# Substitutions in a minibinder against a bacterial AAA family ATPase

A lone tryptophan, the only one in the target sequence, marked the binding site on this bacterial AAA family ATPase. The site also took in an N-terminal β-strand and helical surfaces bearing aliphatic residues, lysines and a tyrosine. The binder was a 75-residue miniprotein.

Target sequence, possibly a single domain of the protein: MIILITGASHTGKTVLAQKLLEKYHYSYLSIDHLKMGLIRSGNTDLTPMDDDDTLTAYLWPIVREMIKTAVENDQNLIVEGC

Starting binder sequence: MKKKVTVKDLAEIEKAKDALYEAIDNGDWDVDLIEAFLKPASPNDVVIIIHVYEDENGKIRYAIEVRSLSYLEQQ

Folding the sequences together gives this model.
């Protein structure tokens, strides 16, 4: 099962994700952690200062394929991010 | 044969949504209510989307959608 939690960072979505994680013991994917991992490892020319539309266009195909892979492997996943 | 959310499953989801919204508004999470909400979903056929937003009065609100995996390919 896939649970996708979206919203602005000040809305408490990380707390919601943590409570669901503790109940169901699912794997957790933070889109912000993925973004910073790709930027800091030098695997993209993007920066944290790029506009939201540019960052979303780069990150969403990666996140979508990670979700599809989890489903293909019968894995449960909580995905949290903006 | 594809698993789909049934009429019974939809009624259980709506009841769980109401209880989930009340628990969140009070700052109290009831894990059994969350379980009742998620129980009808199939791992292979559905994505549960929880959109957290702030309304015009500054109150935190939750919109919950049950979508197919193919919905994500349209995004």
């Amino acid at each position: 099962m896939i649970i996708l939690i979206t919203g602005a960072s000040h809305t408490g979505k990380t707390v919601l994700a943590q409570k669901l994680l503790e109940k169901y013991h699912y794997s957790y994917l933070s889109i912000d952690h993925l973004k910073m991992g790709l930027i800091r490892s030098g695997n993209t020319d993007l920066t944290p200062m790029d506009d939201d539309d540019t960052l979303t266009a780069y990150l969403w195909p990666i996140v979508r394929e990670m979700i599809k892979t989890a489903v293909e492997n019968d894995q449960n996943l909580i995905v949290e991010g903006c | 044969m594809k698993k789909k959310v049934t009429v019974k499953d939809l009624a259980e989801i709506e009841k769980a949504k109401d209880a989930l919204y009340e628990a969140i508004d009070n700052g109290d999470w009831d894990v059994d209510l969350i379980e009742a909400f998620l129980k009808p979903a199939s791992p292979n056929d559905v994505v549960i989307i929880i959109h957290v937003y702030e309304d015009e009065n500054g109150k935190i609100r939750y919109a919950i959608e049950v979508r197919s995996l193919s919905y994500l390919e349209q995004q």

All structures were computed, and every statement about binding is a prediction drawn from a modelled interface rather than a measurement.

In the starting model, the binder's first strand paired through Ile48, Ile50 and Val52 with the backbone of target Ile2, Leu4 and Thr6. Binder helix 2 lay against target Leu20, Lys23 and Tyr24, while helix 3 reached target Trp60, Ile67, Lys68 and Val71. A script chose the substitutions, and each variant was built on the running best and compared with it.

## 1. P43A/N44D

P43A/N44D left predicted binding essentially unchanged, and the starting design remained the running best. In this binder loop, Ala43 lost the proline's packing against target Met1, and Asp44 placed a negative charge near target Asp74. Both changes looked unfavorable, so their lack of effect suggested a tolerant loop.

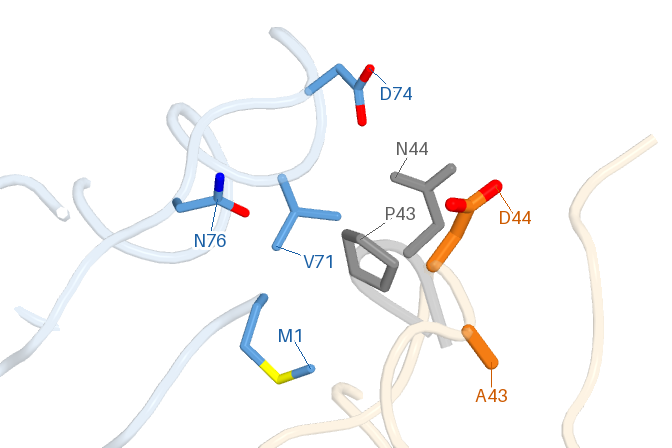
P43A/N44D with target Met1, Val71, Asp74 and Asn76, showing old side chains in gray, new ones in orange and target residues in blue. The close-ups each come from a single predicted structure, whose polar contacts are dashed; only those that persist from model to model count as bonds in the text.

## 2. K2S/N44Y

K2S/N44Y was predicted to improve binding and became the running best. Binder Lys2 had made no stable contact, whereas Ser2 formed a backbone hydrogen bond with target Asp74. Tyr44 only grazed target Met1, but nearby binder Val46 gained a backbone bond to target Ile2. Longer strand pairing may have helped, although neither substitution was tested alone.

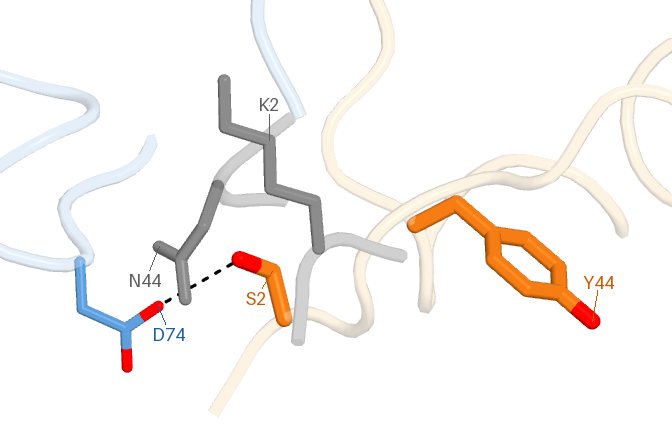
K2S/N44Y near target Asp74, with the old binder superimposed on the new pose.

## 3. S2A/E35S

Computed binding held steady with S2A/E35S, which was not kept. Ala2 lost the bond to target Asp74, while Ser35 in helix 2 preserved the glutamate's packing against target Lys23 and its backbone hydrogen bond with Tyr24. A new salt bridge between binder Asp32 and target Lys23 may have offset the loss.

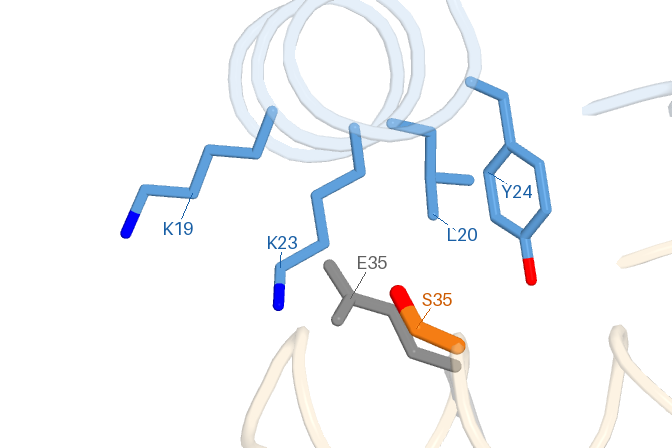
E35S beside target Lys19, Leu20, Lys23 and Tyr24.

## 4. E35T

Predicted affinity increased with E35T, and the substitution was carried forward. Thr35 retained the glutamate's contacts and added packing against target Tyr24; elsewhere, binder Leu72 reached target Arg64. Threonine has a methyl group that serine lacks, and this compact, branched shape probably suited the surface beside the aromatic ring.

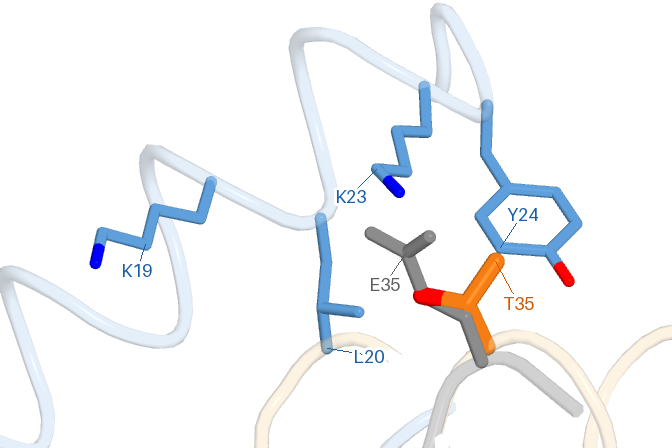
E35T beside target Lys19, Leu20, Lys23 and Tyr24.

## 5. I50W

The modelled interface deteriorated with I50W, so Ile50 stayed. Trp50 maintained strand pairing with target Leu4 and Thr6 but rested on target Ile5 and Leu16 instead of Ile3. Binder Leu38 lost contact with target Ile3 and Leu20, suggesting that the bulky indole disturbed the neighboring helix.

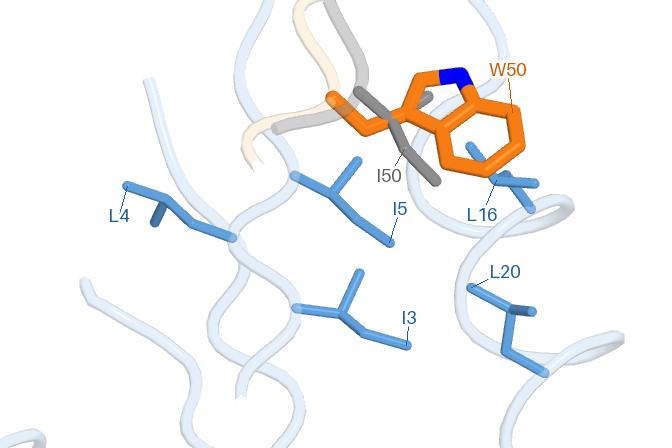
I50W among target Ile3, Leu4, Ile5, Leu16 and Leu20.

## 6. T35R/V46M

T35R/V46M was predicted to impair binding severely and was discarded. Arg35 stayed on target Tyr24 but left Lys23, whose positive charge may have repelled it. On the binder strand, Met46 lost both the valine's packing against target Met1 and its backbone bond to Ile2. Either substitution could have caused the decline.

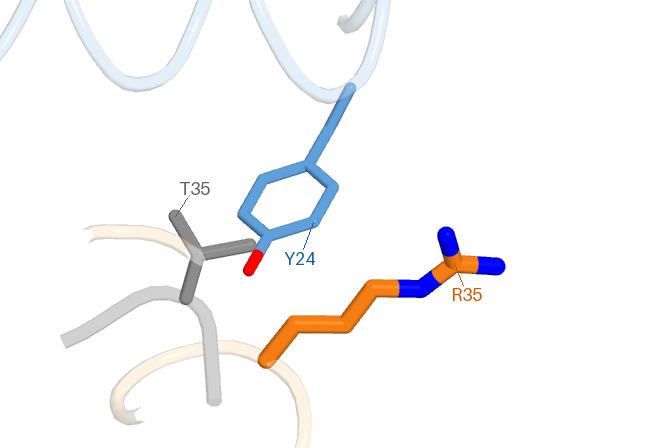
T35R near target Tyr24, with the old binder superimposed on the new pose.

## 7. V52A/L69T

With V52A/L69T the modelled interface improved, giving a new running best. Ala52 kept the backbone bond to target Thr6 but gave up packing against Thr11 and Lys13. In helix 3, Thr69 touched target Val71 as leucine had. Binder Ser2 gained a further hydrogen bond to target Asp74, and binder Leu72 exchanged target Trp60 and Arg64 for Lys68. These mixed changes did not clearly explain the gain.

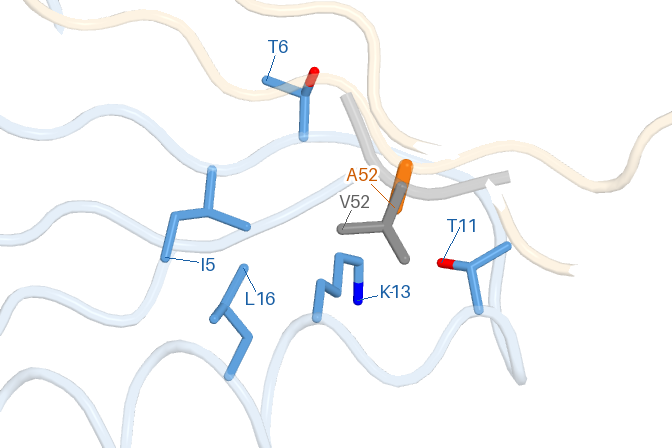
V52A with target Ile5, Thr6, Thr11, Lys13 and Leu16.

## 8. L72A

Computed binding went down with L72A, and leucine was retained. Leu72 had extended from helix 3 to target Ile67 and Lys68, whereas alanine made no lasting contact. Binder Gln75 also came away from target Trp60. The leucine's nonpolar bulk therefore appeared to anchor this end of the binder.

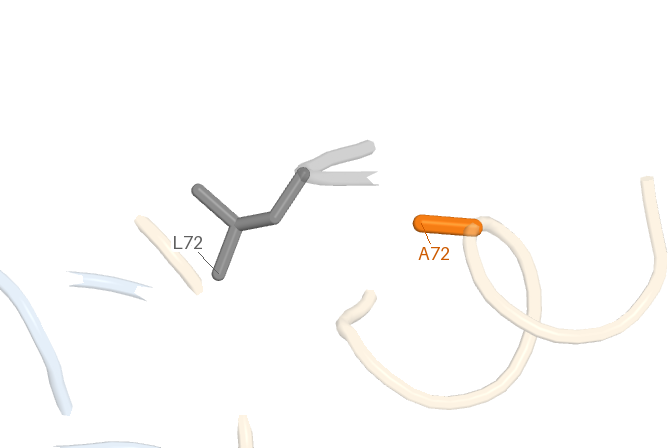
L72A, with the old binder superimposed on the new pose and no target residue near enough to be drawn.

## 9. D45R/Y71W

D45R/Y71W decreased predicted affinity and was not adopted. Loop residue Arg45 formed a new salt bridge with target Asp74, but binder Ser2 lost a hydrogen bond to that residue, possibly through competition. Binder position 71 made no persistent target contact as either tyrosine or tryptophan, although an indirect effect could not be excluded.

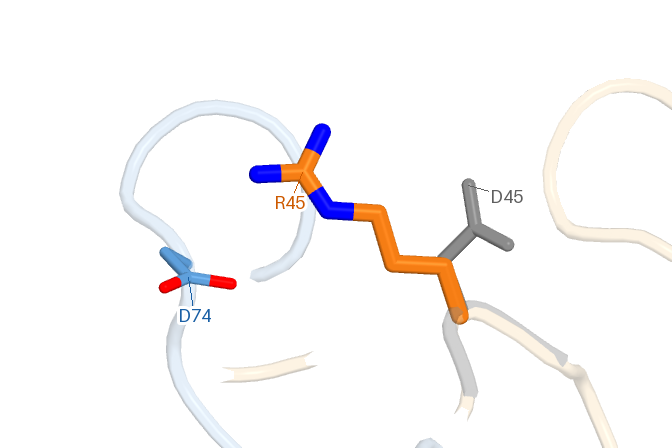
D45R near target Asp74.

## 10. I34L/P43N

I34L/P43N was predicted to impair binding, leaving the running best in place. In helix 2, Leu34 lay against target Leu20 instead of Leu16. Asn43, like the proline it replaced, had no stable partner. Binder Ser2 also lost its hydrogen bonding to target Asp74, which suggested a shift extending beyond the substituted sites.

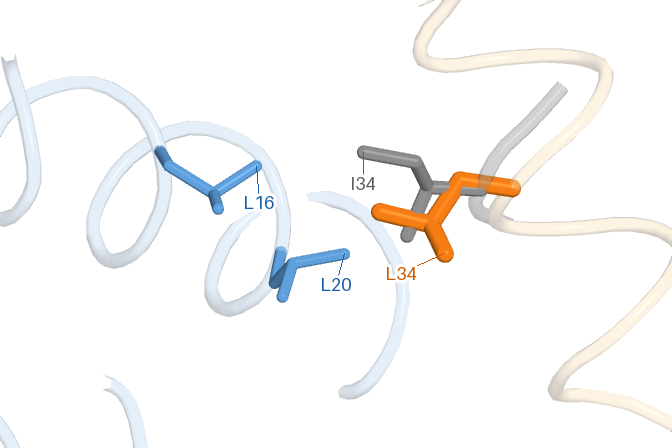
I34L with target Leu16 and Leu20.

## 11. T35M

Predicted affinity decreased sharply with T35M, so Thr35 was kept. Methionine contacted target Leu20, abandoning the packing against Lys23 and Tyr24 and the backbone hydrogen bond with Tyr24. As the only substitution, it showed how sensitive this position was. Length alone seemed an incomplete explanation, since glutamate had preserved that bond; losing the hold on Tyr24 was the likelier cause.

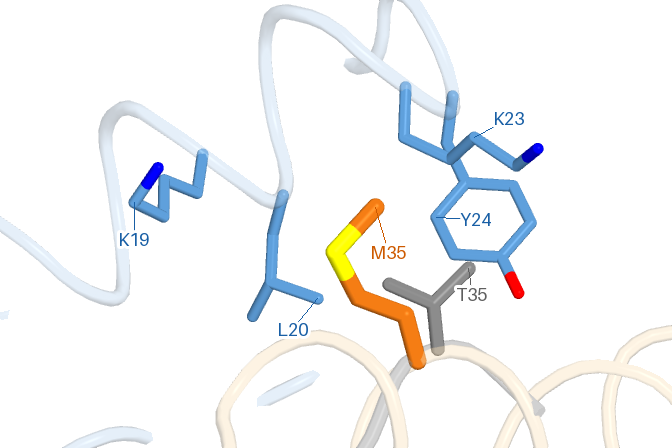
T35M beside target Lys19, Leu20, Lys23 and Tyr24.

## 12. V47P/A52D

Computed binding fell steeply with V47P/A52D, which was rejected. Val47 had rested on target Ile2 and Ala52 had paired with target Thr6, but the variant could not be placed reliably on the target. Proline lacks a backbone amide hydrogen and aspartate is a poor strand former, so either might have disrupted the binder strand.

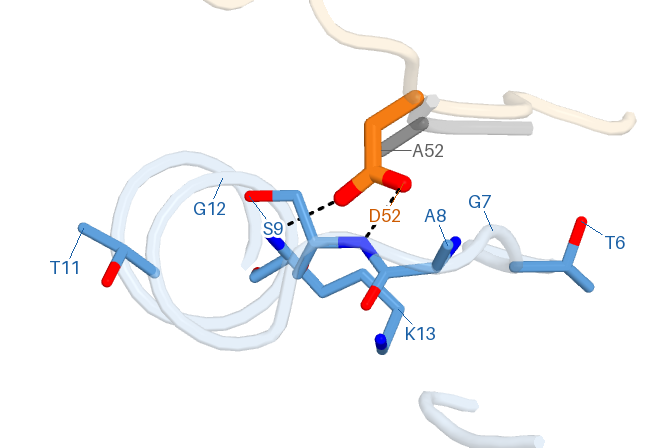
A52D with the target segment from Thr6 to Ser9 and from Thr11 to Lys13.

## 13. I48E/L72F

I48E/L72F was predicted to impair binding greatly and was dropped. No dependable binding arrangement emerged, so new contacts could not be assigned. Ile48 had covered target Met1 while pairing with Ile2 and Leu4, and a charge in that nonpolar setting was plausibly costly. Phe72 might also have fitted poorly against target Ile67 and Lys68.

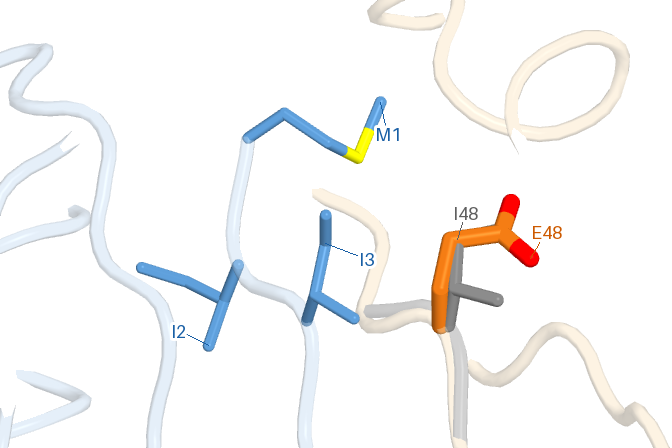
I48E with target Met1, Ile2 and Ile3.

## 14. V31D/A52P

The modelled interface deteriorated with V31D/A52P, and neither substitution was kept. Asp31 in helix 2 formed a salt bridge with target Lys19 but lost the valine's contact with Leu16. Pro52 touched target Ile5, Thr11 and Lys13 but lacked the backbone bond to Thr6. The new contacts apparently did not repay those losses.

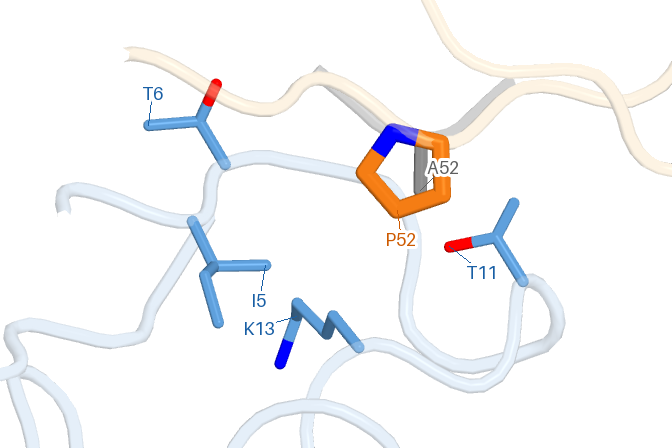
A52P with target Ile5, Thr6, Thr11 and Lys13.

## 15. I34W

I34W made little difference to predicted affinity, and Ile34 remained. Tryptophan lay against target Leu16, as isoleucine had. Binder Trp29 gained contact with target Leu16 and Lys19 while binder Tyr62 left Leu16, suggesting that the added bulk merely redistributed the packing.

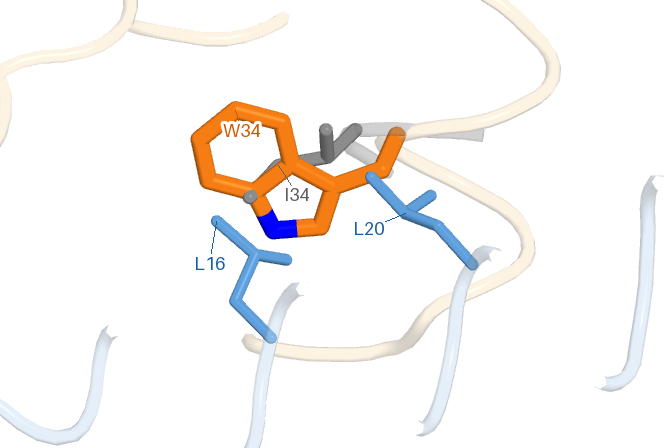
I34W with target Leu16 and Leu20.

## 16. M1Y/T69F

With M1Y/T69F, computed binding went down markedly, and the variant was set aside. Phe69 added target Ile67 and Lys68 to the existing Val71 contact. However, binder Tyr1 lost the methionine's marginal contact with target Asp74, Ser2 lost its bonds there, and binder Leu38 left target Met1. The ring may have gained local packing at the expense of the overall fit, but its effect was not separable from that of Tyr1.

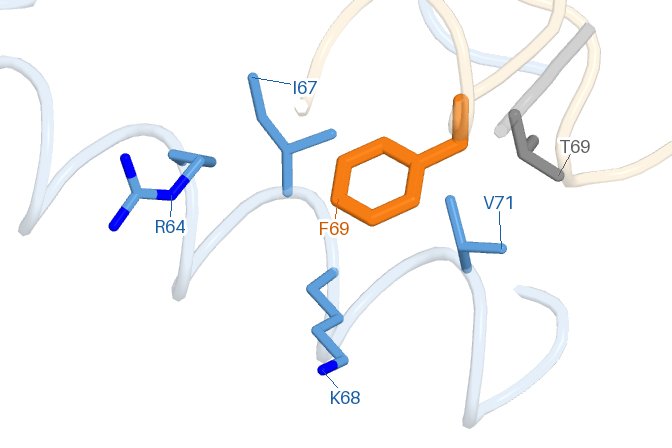
T69F with target Arg64, Ile67, Lys68 and Val71.

## 17. A52L/Y62F

Predicted binding was about the same with A52L/Y62F, so the running best stood. Leu52 preserved the backbone bond to target Thr6 and added packing against Thr11, Lys13 and Leu16. On the binder's second strand, Phe62 lost the tyrosine's contact with target Leu16. The effects may have cancelled, or both may have been small.

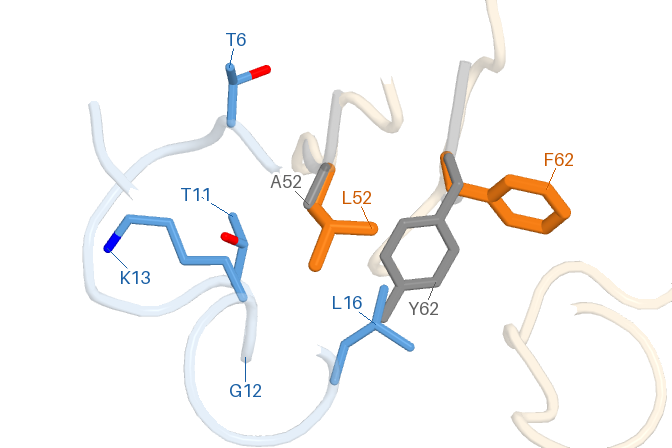
A52L/Y62F with target Thr6, Thr11, Gly12, Lys13 and Leu16.

## 18. I50V/L72T

I50V/L72T caused a large decrease in predicted affinity and was not retained. Val50 kept the strand pairing but touched target Ile5 instead of Leu16. Thr72 lost target Ile67 and Lys68, and binder Gln75 left target Trp60, echoing L72A. The steeper decline here suggested an added cost from Val50 or from threonine's poor helix-forming tendency.

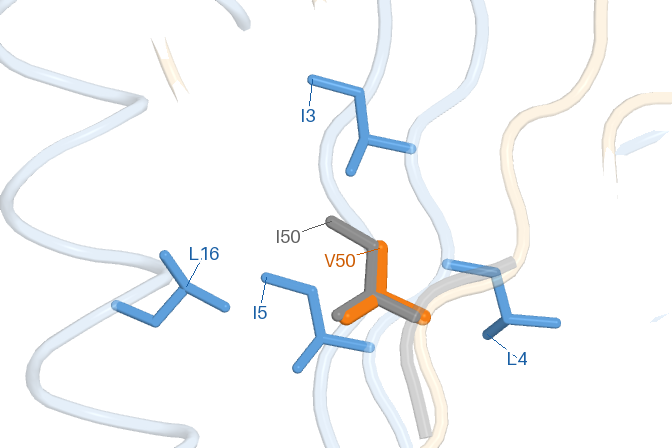
I50V with target Ile3, Leu4, Ile5 and Leu16.

## 19. V31L/L38M

The modelled interface deteriorated substantially with V31L/L38M, which was discarded. Within helix 2, Leu31 exchanged target Leu16 for Leu20, while Met38 exchanged target Leu20 for Ile3. Both side chains remained nonpolar, so this surface appeared to discriminate by shape as well as hydrophobicity.

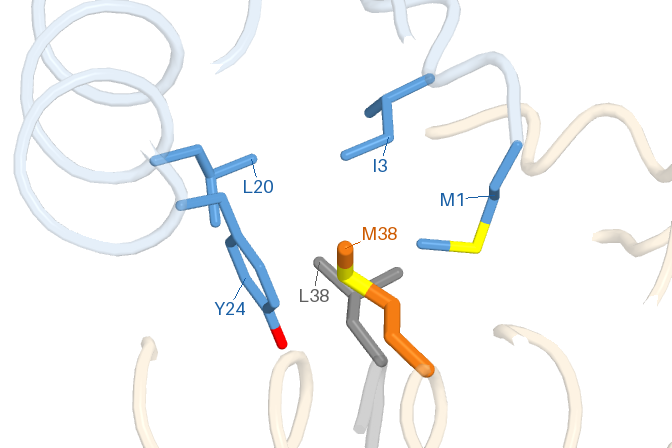
L38M among target Met1, Ile3, Leu20 and Tyr24.

## Final design and target preferences

The best design overall was variant 7, which carried K2S/E35T/N44Y/V52A/L69T relative to the start. Its predicted binding was far better than that of the starting design, and its interface was modelled with confidence.

Final binder sequence: MSKKVTVKDLAEIEKAKDALYEAIDNGDWDVDLITAFLKPASPYDVVIIIHAYEDENGKIRYAIEVRSTSYLEQQ

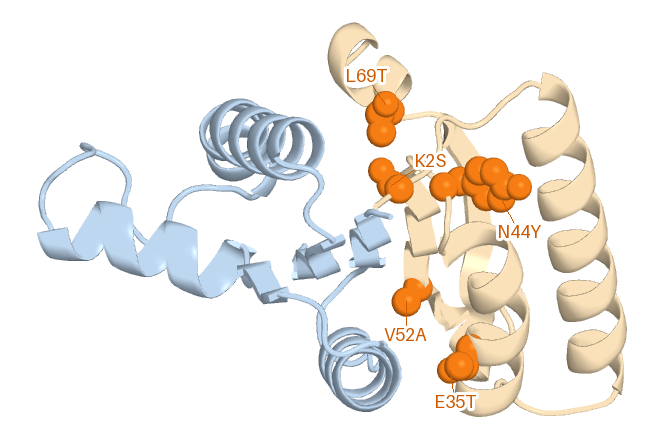
The whole final complex, with the target in pale blue, the binder in pale orange and side chains that differ from the start as orange spheres.

The predictions favored a binder strand paired through positions 46, 48, 50 and 52 with target Ile2, Leu4 and Thr6. Branched nonpolar residues suited this strand, with valine at 46 and 47 and isoleucine at 48 and 50. Position 52 accommodated alanine, valine or leucine, all of which preserved its backbone bond.

In the binder helices, the models preferred threonine at 35 against target Lys23 and Tyr24, and leucine at 72 against target Ile67 and Lys68, with binder Gln75 reaching target Trp60. Binder Val31 and Leu38 covered the surface around target Leu16 and Leu20, and position 34 tolerated isoleucine or tryptophan. Binder Ser2 and Thr69 accompanied gains, although their separate contributions were unresolved.

The predictions disfavored methionine at 35, tryptophan at 50 and a shortened side chain at 72. Less directly, paired substitutions argued against proline or acidic residues in the pairing strand, and against gaining a salt bridge at the cost of existing packing or hydrogen bonds.